# Side-chain swaps in an antibody Fv against barstar

The target was barstar, the barnase inhibitor, from Cyanophyceae: MNNILATLQGDREPGIYTITGDLALDELIAACEERHFKLFVIEGDRIASKSDFLRESSQVMNFPDYFGANWDGFEECLTDLEWLPANGYVVLYLHPEHFATAQPDDWAVLISILRSAVEQWKDTESPLFVFLQPHPSSSIEFEKL

The starting Fv, numbered sequentially along each chain, was: VH: QVQLQHSGGGLEQPGGSLRISCAASGFTVSDYPMSWVRQAPGKGLQWVSTIRGKKDITHYADSVRGRFTVSRDTSKNMVYLQMNSLRVEDTALYYCVKQEGDFFFWGQGTLVTVSS VL: DIQMTQSPATLSVSPGETVTLSCRASQSVTIYLAWYRHKAGQAPMILVSGGSVLYSGAPARFSGSGYGTEFTLTITSLQSEDFAVYYCLQNMGNQLTFGQGTKVEVK

Computed backbone of the complex, before any changes:
């Protein structure tokens, strides 16, 4: 948990990270509120496909009704977020291994979009951080916190 | 200081129309999500609609979709709810609500009565 | 639509007691749950957001907890102004839903 808070404070660049320790969600919520960051919690237990992910993420991120429910639409909305202005954005994706295992090609597309979105937000005053919390036995690997 | 001043409530017949308004001070209405929430007599709170973003993206509860239209005018710092095809079940105290971060701030409300 | 169910419907208690109010969602709302206090003749007042984050203007005797489908609001050392109706609100997605309310009244 302390590594996540330190990352939000600027000890690490915005990016995609894997959480390997215990998550104190109430501390993360409070830290985001204090910084005027918007926290998106994606519950991966219900996500095993591209269509599941697009449905859940559009709900969590309040995507407009014109959202076409495809990867291009997802990237456009994720890099826009004008309806949710904030000093920064945090995606907490719990149990991502269900999607990654079930549809590995679509998972790779999602990761490519998330990396691109992180880079695009670096050109602004509002960073994007992505924290993945897989099961410890998962093969999902990003920089560990 | 944030203030939300309501107006436009009143009595209307079923099938009629009414527009209620919310004048904001202390913030700009286009910078924050703005919502309408209502409370029928003796009932709990019910969300009605939200308007957010620079493009005025709107959302509605199923019970009002197609009959109600939320809008805002930044030059007057006003939020509006146009209520058409009114029904008796639309009778309620209507609140204008500002969202700041994850917190909602409420005005005092305006009463709309629909009866034959 | 996500349904929010509060319990109990009414709670009769004395000042100074500690009380816990419950809110259940028909499906997971993760952290997207807020608590409000509504006193007759006044606008609702925000107490807790994100299931657990106390609003800086809310009294410290309030605390919230929960995740997913089960949430609680605890009031320690209940004060006279706390006799009111309390609502939970889910704000996940573009549809918002209130619970039906819990009335806290003096015994």
């Amino acid at each position: 948990m302390n590594n996540i808070l330190a990352t939000l404070q600027g000890d690490r660049e915005p990016g995609i990270y894997t959480i390997t320790g215990d998550l104190a969600l109430d501390e993360l919520i409070a830290a985001c509120e204090e910084r005027h960051f918007k926290l998106f919690v994606i519950e991966g237990d219900r996500i095993a496909s591209k269509s599941d992910f697009l449905r859940e993420s559009s709900q969590v991120m309040n995507f407009p009704d014109y959202f076409g429910a495809n990867w291009d639409g997802f990237e456009e909305c994720l890099t826009d977020l004008e309806w949710l202005p904030a000093n920064g954005y945090v995606v907490l994706y719990l149990h991502p291994e269900h999607f990654a295992t079930a549809q590995p090609d679509d998972w790779a597309v999602l990761i490519s979009i998330l990396r691109s979105a992180v880079e695009q937000w670096k050109d602004t005053e509002s960073p994007l951080f992505v924290f993945l919390q897989p099961h410890p036995s998962s093969s999902i690997e990003f920089e560990k916190l | 200081q944030v203030q939300l001043q309501h107006s436009g409530g009143g009595l209307e017949q079923p099938g009629g129309s009414l527009r209620i308004s919310c004048a904001a001070s202390g913030f700009t209405v286009s910078d924050y999500p703005m919502s309408w929430v209502r409370q029928a007599p003796g009932k709990g709170l019910q969300w009605v609609s939200t308007i957010r973003g620079k493009k005025d993206i709107t959302h509605y509860a199923d019970s009002v979709r197609g009959r109600f239209t939320v809008s805002r005018d930044t030059s007057k710092n006003m939020v509006y709810l146009q209520m058409n095809s009114l029904r008796v079940e639309d009778t309620a105290l209507y609140y204008c609500v500002k969202q700041e971060g994850d917190f909602f701030f409420w005005g005092q409300g305006t009463l709309v009565t629909v009866s034959s | 639509d996500i349904q929010m169910t509060q319990s109990p419907a009414t709670l009769s208690v004395s000042p100074g007691e500690t009380v816990t109010l419950s809110c259940r969602a028909s499906q997971s709302v993760t952290i997207y749950l807020a608590w409000y206090r509504h006193k007759a003749g006044q606008a609702p007042m925000i107490l807790v957001s994100g299931g657990s984050v106390l609003y800086s203007g809310a009294p410290a005797r309030f605390s919230g907890s929960g995740y997913g489908t089960e949430f609680t609001l605890t009031i320690t050392s209940l004060q006279s102004e706390d006799f009111a109706v309390y609502y939970c609100l889910q704000n996940m997605g573009n549809q918002l839903t209130f619970g039906q309310g819990t009335k806290v009244e003096v015994k």

All the structures and binding effects described here were predicted by a model, and none was measured at the bench.

## Light-chain T30D

The first mutant put an aspartate in place of light-chain T30, which rested against target V41. The predicted effect was negative. The complex could no longer be modelled reliably, but a carboxylate probably made a poor neighbour for the target's nonpolar V41 and acidic E43.

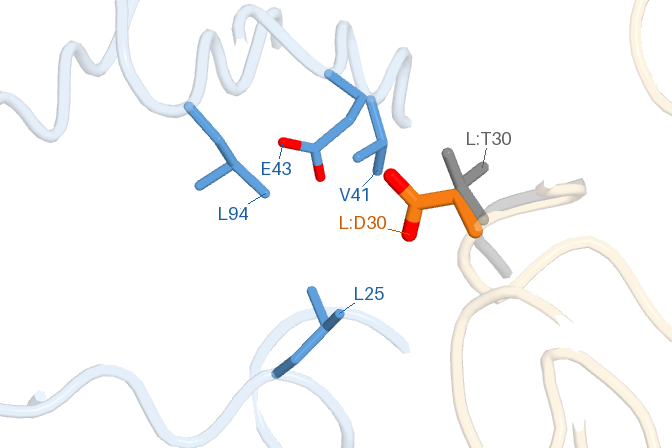
Light-chain T30D is overlaid on the parent pose, with the old side chain gray, the new one orange, and target L25, V41, E43 and L94 blue. In every panel, a dashed line is a polar contact in that particular model; the description keeps to bonds found in a majority of the models.

## Heavy-chain I57D + light-chain S52Y

Heavy-chain I57 lay against target P64 and W83, while light-chain S52 just grazed target D26 and I29. Together, these swaps were predicted to weaken binding. No dependable pose emerged. Charging a hydrophobic contact may have been costly, though the bulky tyrosine could also have been responsible.

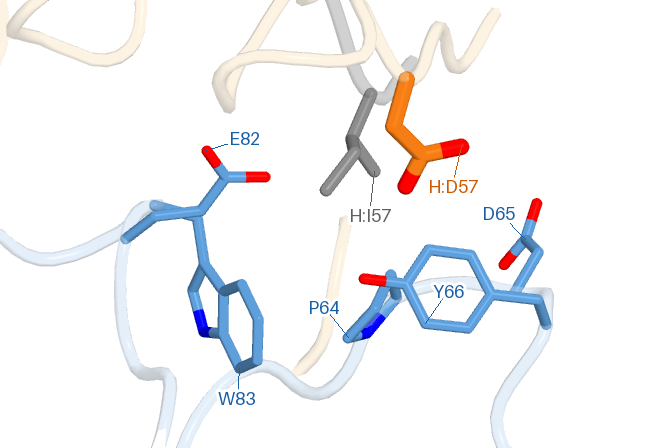
Heavy-chain I57D is shown with target P64, D65 and W83.

## Light-chain Y32Q

Next came glutamine for light-chain Y32, which hydrogen-bonded to the target backbone at L39 and V41 and leaned on target V60. This swap had a negative predicted effect and left the pose uncertain. Glutamine can form hydrogen bonds, but presumably lacked the reach and rigid ring needed here.

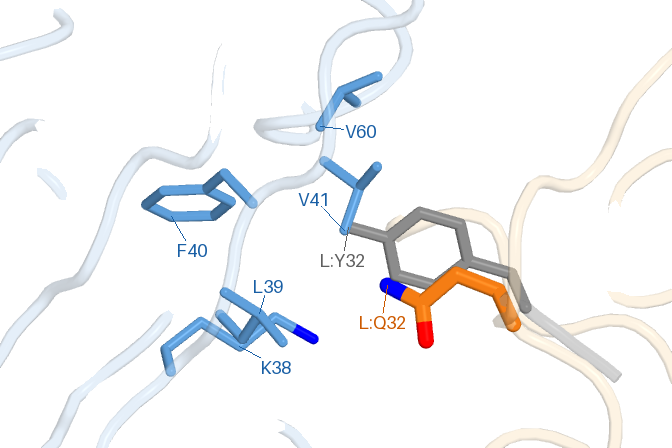
Light-chain Y32Q is overlaid on the parent pose beside target L39, V41 and V60.

## Heavy-chain H59N + light-chain T30F

Heavy-chain H59 only brushed target D65, and light-chain T30 sat against target V41. The mutant carrying asparagine and phenylalanine there was predicted to weaken binding. Its contacts could not be read with confidence. The ring may have been too large for the threonine's place, but neither swap was tested alone.

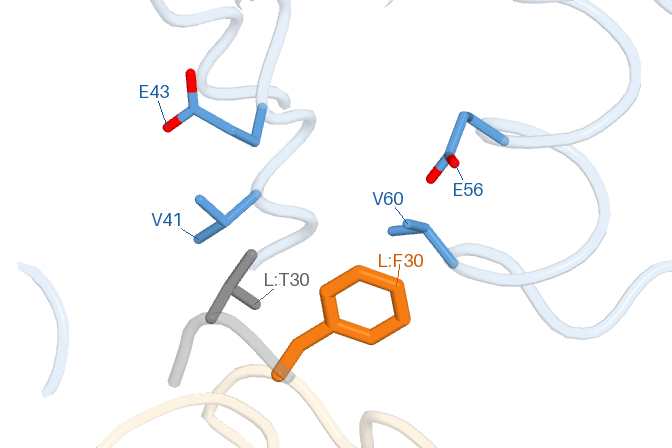
Light-chain T30F appears with target V41, E43, E56 and V60.

## Light-chain Y32R

Here arginine replaced the light-chain tyrosine that touched target V60 and bonded to the backbone of L39 and V41. The predicted effect was negative, with no trustworthy pose. Arginine offered length and hydrogen-bond donors, so those alone apparently could not substitute for a hydroxyl held on an aromatic ring.

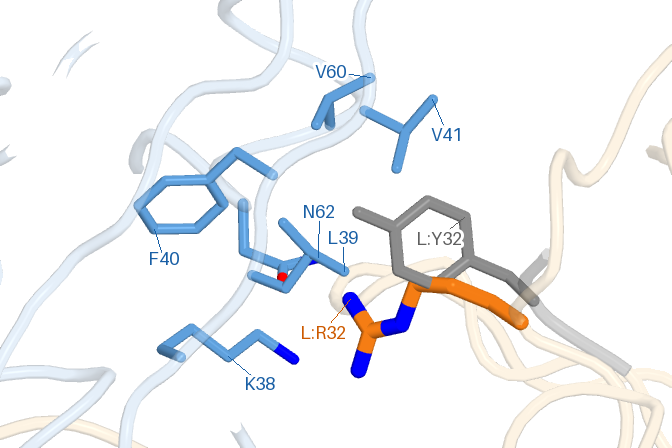
Light-chain Y32R is overlaid on the parent pose near target K38, L39, V41 and V60.

## Light-chain S52K

Light-chain S52, in slight contact with target D26 and I29, became lysine. This was predicted to weaken binding, and the Fv could not be placed with confidence. A nearby acid was evidently no guarantee of a useful salt bridge; perhaps the long side chain lacked room.

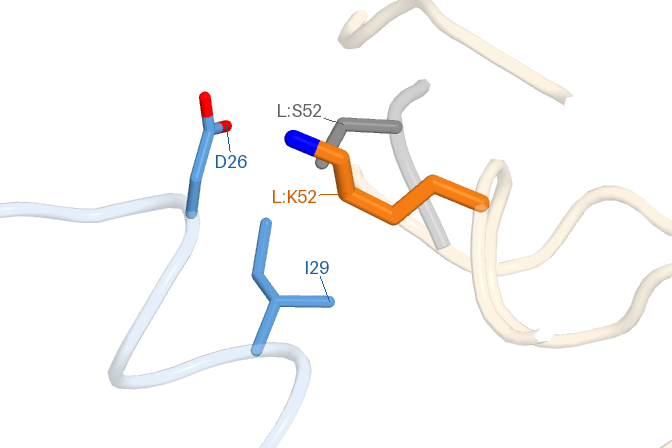
Light-chain S52K is drawn with target D26 and I29.

## Heavy-chain T58I + light-chain T30Y

Two threonines changed together: heavy-chain T58, which skimmed target D65, and light-chain T30, which met target V41. Their joint predicted effect was negative, and the pose was unresolved. This fitted the idea that light-chain position 30 disfavored rings, although a second swap again clouded the interpretation.

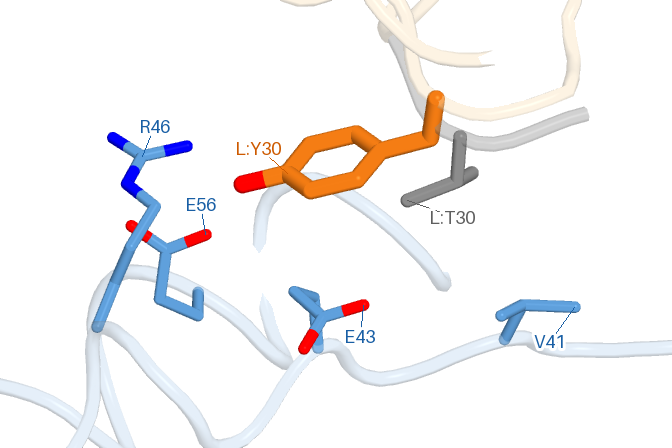
Light-chain T30Y is overlaid on the parent pose with target V41, E43, R46 and E56.

## Heavy-chain R52Y + F103Y

Heavy-chain R52 lay against target W83, and heavy-chain F103 against target E33. Turning both into tyrosine was predicted to strengthen binding, and this mutant became the parent sequence.

Y52 kept the contact with W83, whereas Y103 had no consistent partner. Elsewhere, heavy-chain K54 settled against target E82, and target E43 gained a hydrogen bond from light-chain S28 and contact with light-chain T30. An aromatic neighbour may have suited the tryptophan better, or the whole Fv may have seated more snugly; the credit could not be divided.

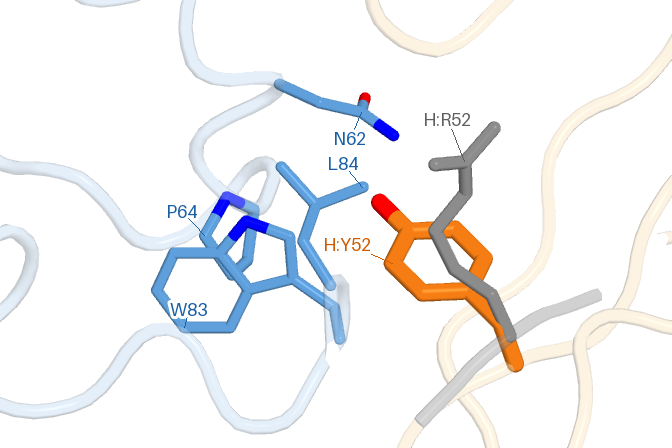
Heavy-chain R52Y is shown among target N62, P64, W83 and L84.

## Heavy-chain K54Y + light-chain S52W

Heavy-chain K54 touched target E82 and made a backbone hydrogen bond to it, while light-chain S52 sat at the fringe of target D26 and I29. With aromatics at both, the predicted effect was strongly negative. No reliable pose remained. Losing a positive charge beside E82 and crowding the serine's site were both plausible causes.

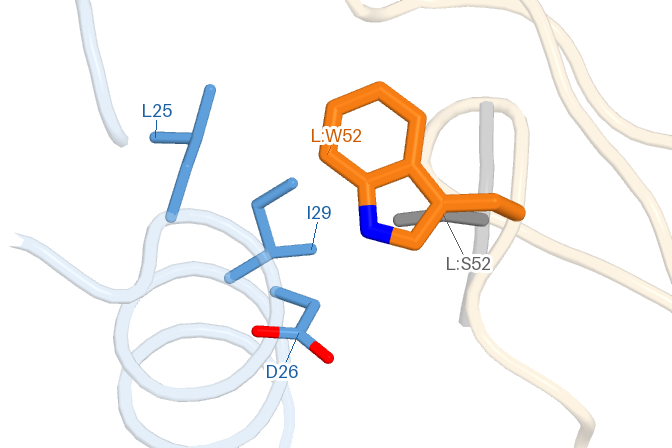
Light-chain S52W appears beside target L25, D26 and I29.

## Heavy-chain G53H + I57V

Heavy-chain G53 scarcely reached target E82, and heavy-chain I57 rested on target P64. The predicted effect of these swaps was about neutral, so the parent sequence stayed.

H53 hydrogen-bonded to the backbone of target E82 and nestled against E82, W83 and P85. V57 still met P64, and heavy-chain K55 gained a salt bridge to target D80. However, heavy-chain K54 lost its bond to E82, and light-chain N94 lost its hold on target N62. Gains and losses seemingly cancelled.

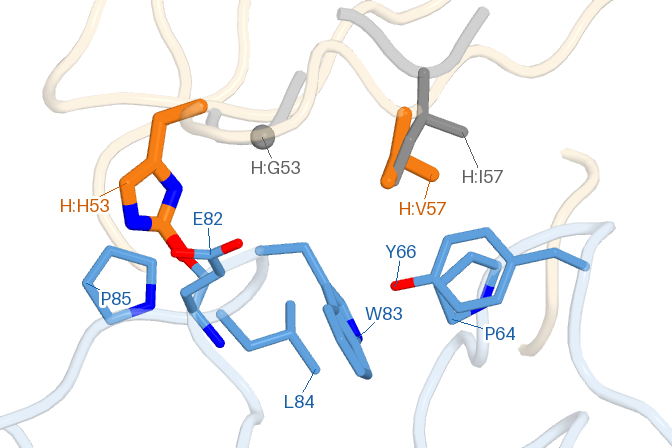
Heavy-chain G53H + I57V is drawn with target P64, E82, W83 and P85.

## Light-chain Y32I + S52Y

In this parent sequence, light-chain Y32 bonded to the backbone of target L39, and light-chain S52 still grazed target D26 and I29. The pair of swaps was predicted to weaken binding greatly, leaving no credible pose. Isoleucine's side chain could not supply that hydrogen bond, and extra bulk at position 52 may have compounded the loss.

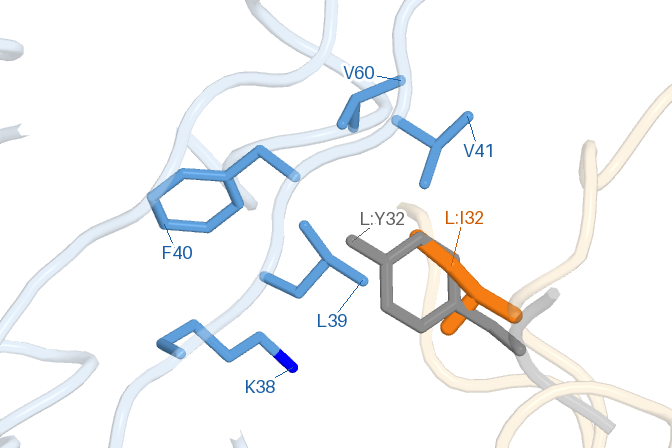
Light-chain Y32I is shown with target L39, F40, V41 and V60.

## Heavy-chain K55S + light-chain S28T

Heavy-chain K55 made glancing contact with target E82, and light-chain S28 hydrogen-bonded to target E43. The predicted effect of this mutant was negative, and its placement was uncertain. Removing the lysine might have reduced attraction to an acidic loop, or threonine's methyl group might have disturbed the bond to E43.

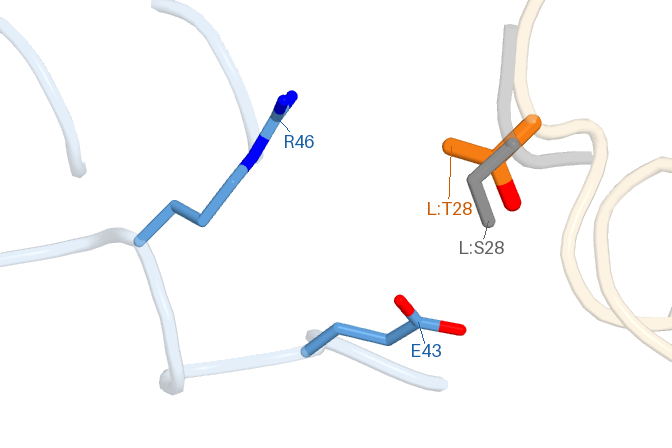
Light-chain S28T appears with target E43 and R46.

## Heavy-chain P33M + G101N

Heavy-chain P33 in CDR-H1 only brushed target W83, and heavy-chain G101 in CDR-H3 had no regular target contact. Methionine and asparagine there were predicted to strengthen binding greatly, and both entered the parent sequence.

M33 lay against target N62, N101 hydrogen-bonded to target K38, and heavy-chain Y103 gained a hydrogen bond to target E33. Longer side chains probably bridged gaps at the interface, though neither swap's share was isolated.

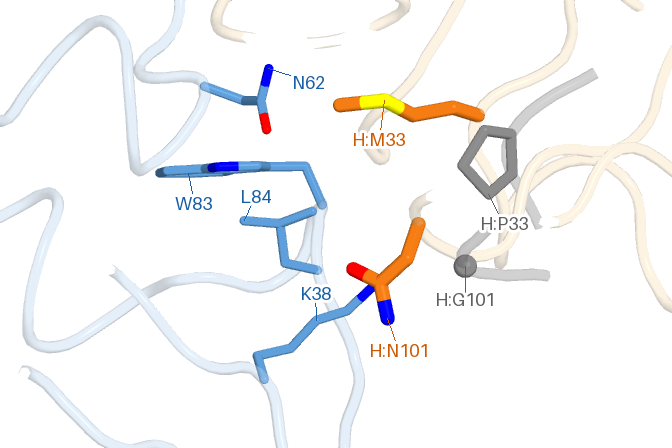
Heavy-chain P33M + G101N is shown with target K38, N62, W83 and L84.

## Light-chain N91H

Light-chain N91 in CDR-L3, which had no persistent contact with barstar, became histidine. The predicted effect was strongly positive, and the swap joined the parent sequence.

H91 had no persistent target contact either, so direct contacts did not explain the gain. One possibility was that the ring steadied neighbouring loops from within the antibody.

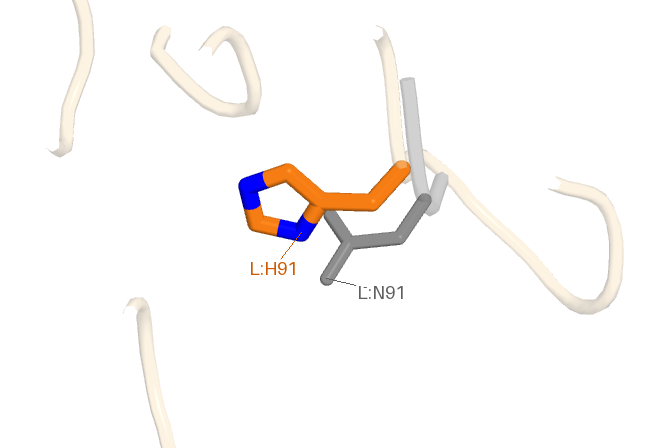
Light-chain N91H is shown with no target residue close enough to draw.

## Heavy-chain N101T + light-chain S52G

By now heavy-chain N101 only skimmed target F37 and K38, as light-chain S52 did target D26 and I29. Swapping in threonine and glycine had a negative predicted effect.

T101 touched K38 and made a backbone hydrogen bond to it, and heavy-chain D102 moved against target E33, while G52 held no steady contact. Pressing two acids together may have hurt, or glycine may have loosened CDR-L2. If the latter, small size alone was not enough at that position.

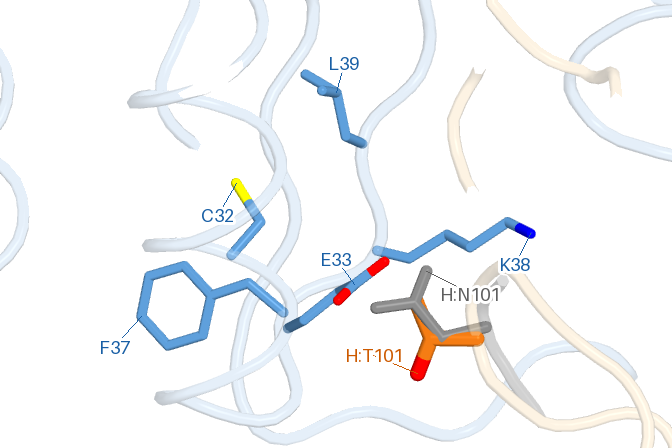
Heavy-chain N101T is drawn with target E33, F37, K38 and L39.

## Heavy-chain D102Y + light-chain G93T

Heavy-chain D102 sat near the like charge of target E33, and light-chain G93 made a backbone hydrogen bond to target N62. This combination was predicted to weaken binding.

Y102 contacted target I29, E33 and L39 and bonded to the L39 backbone, but T93 lost the bond to N62 and merely grazed it and target Q59. Glycine's close backbone approach may have been worth more than everything the tyrosine added, although the swaps were not tested separately.

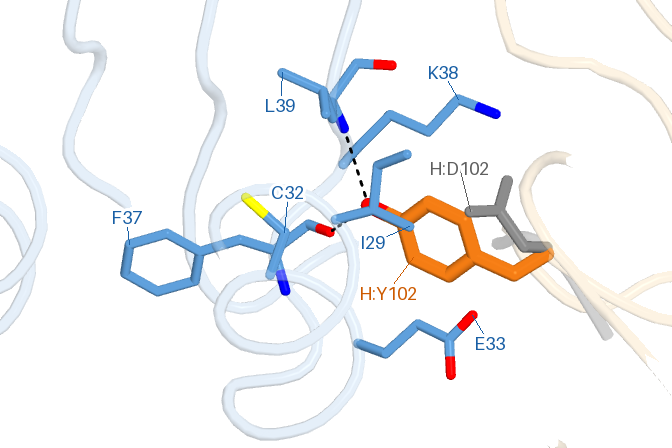
Heavy-chain D102Y appears among target I29, E33, K38 and L39.

## Heavy-chain I57L + light-chain I31T

Heavy-chain I57 touched target P64, while light-chain I31 filled a hydrophobic patch formed by target L25, I29, L39 and V41. For this mutant, the predicted effect was negative.

L57 kept P64 and added target Y66, but T31 retained only I29. Light-chain Y32 traded its backbone partner from target V41 to V60 and met K38, light-chain V53 left target D26 for E33, and heavy-chain Y52 lost its bond to the target N62 backbone. The smaller, more polar threonine probably underfilled the patch, though the leucine may have contributed.

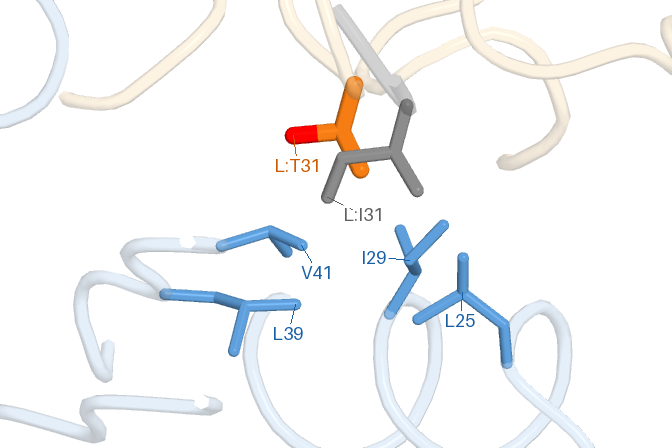
Light-chain I31T is shown with target L25, I29, L39 and V41.

## Heavy-chain P33M + R52Y + G101N + F103Y + light-chain N91H

The best design carried these five swaps, which together were predicted to strengthen binding greatly over the start and gave a confidently modelled interface.

Its sequence was: VH: QVQLQHSGGGLEQPGGSLRISCAASGFTVSDYMMSWVRQAPGKGLQWVSTIYGKKDITHYADSVRGRFTVSRDTSKNMVYLQMNSLRVEDTALYYCVKQENDYFFWGQGTLVTVSS VL: DIQMTQSPATLSVSPGETVTLSCRASQSVTIYLAWYRHKAGQAPMILVSGGSVLYSGAPARFSGSGYGTEFTLTITSLQSEDFAVYYCLQHMGNQLTFGQGTKVEVK

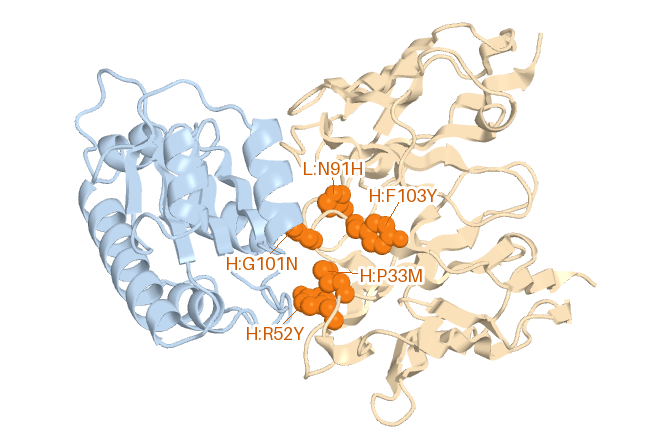
The whole final complex shows the target in pale blue, the binder in pale orange, and the changed side chains as orange spheres.

So what did barstar want from a binder? On the light chain, the predictions favored hydrophobic I31 and V53 against the surface around target I29, and Y32 to reach the backbone of target L39 and V41. Small hydroxyl-bearing S28 and T30, along with Y67, suited the region around target E43, while G93 and N94 held target N62.

On the heavy chain, they favored aromatic Y52 beside target W83, M33 against N62, an aliphatic residue at 57 against P64, and K54 next to E82. Heavy-chain N101 and Y103 arrived in favorable pairs and light-chain H91 helped alone, yet none held a firm target contact in the final model.

The predictions argued against replacing light-chain Y32, or placing an acid at light-chain 30 or a lysine at light-chain 52. Less directly, paired swaps cautioned against rings at those last two positions and against giving up light-chain I31 or G93. New contacts did not improve predicted binding when they came at the expense of established hydrogen bonds.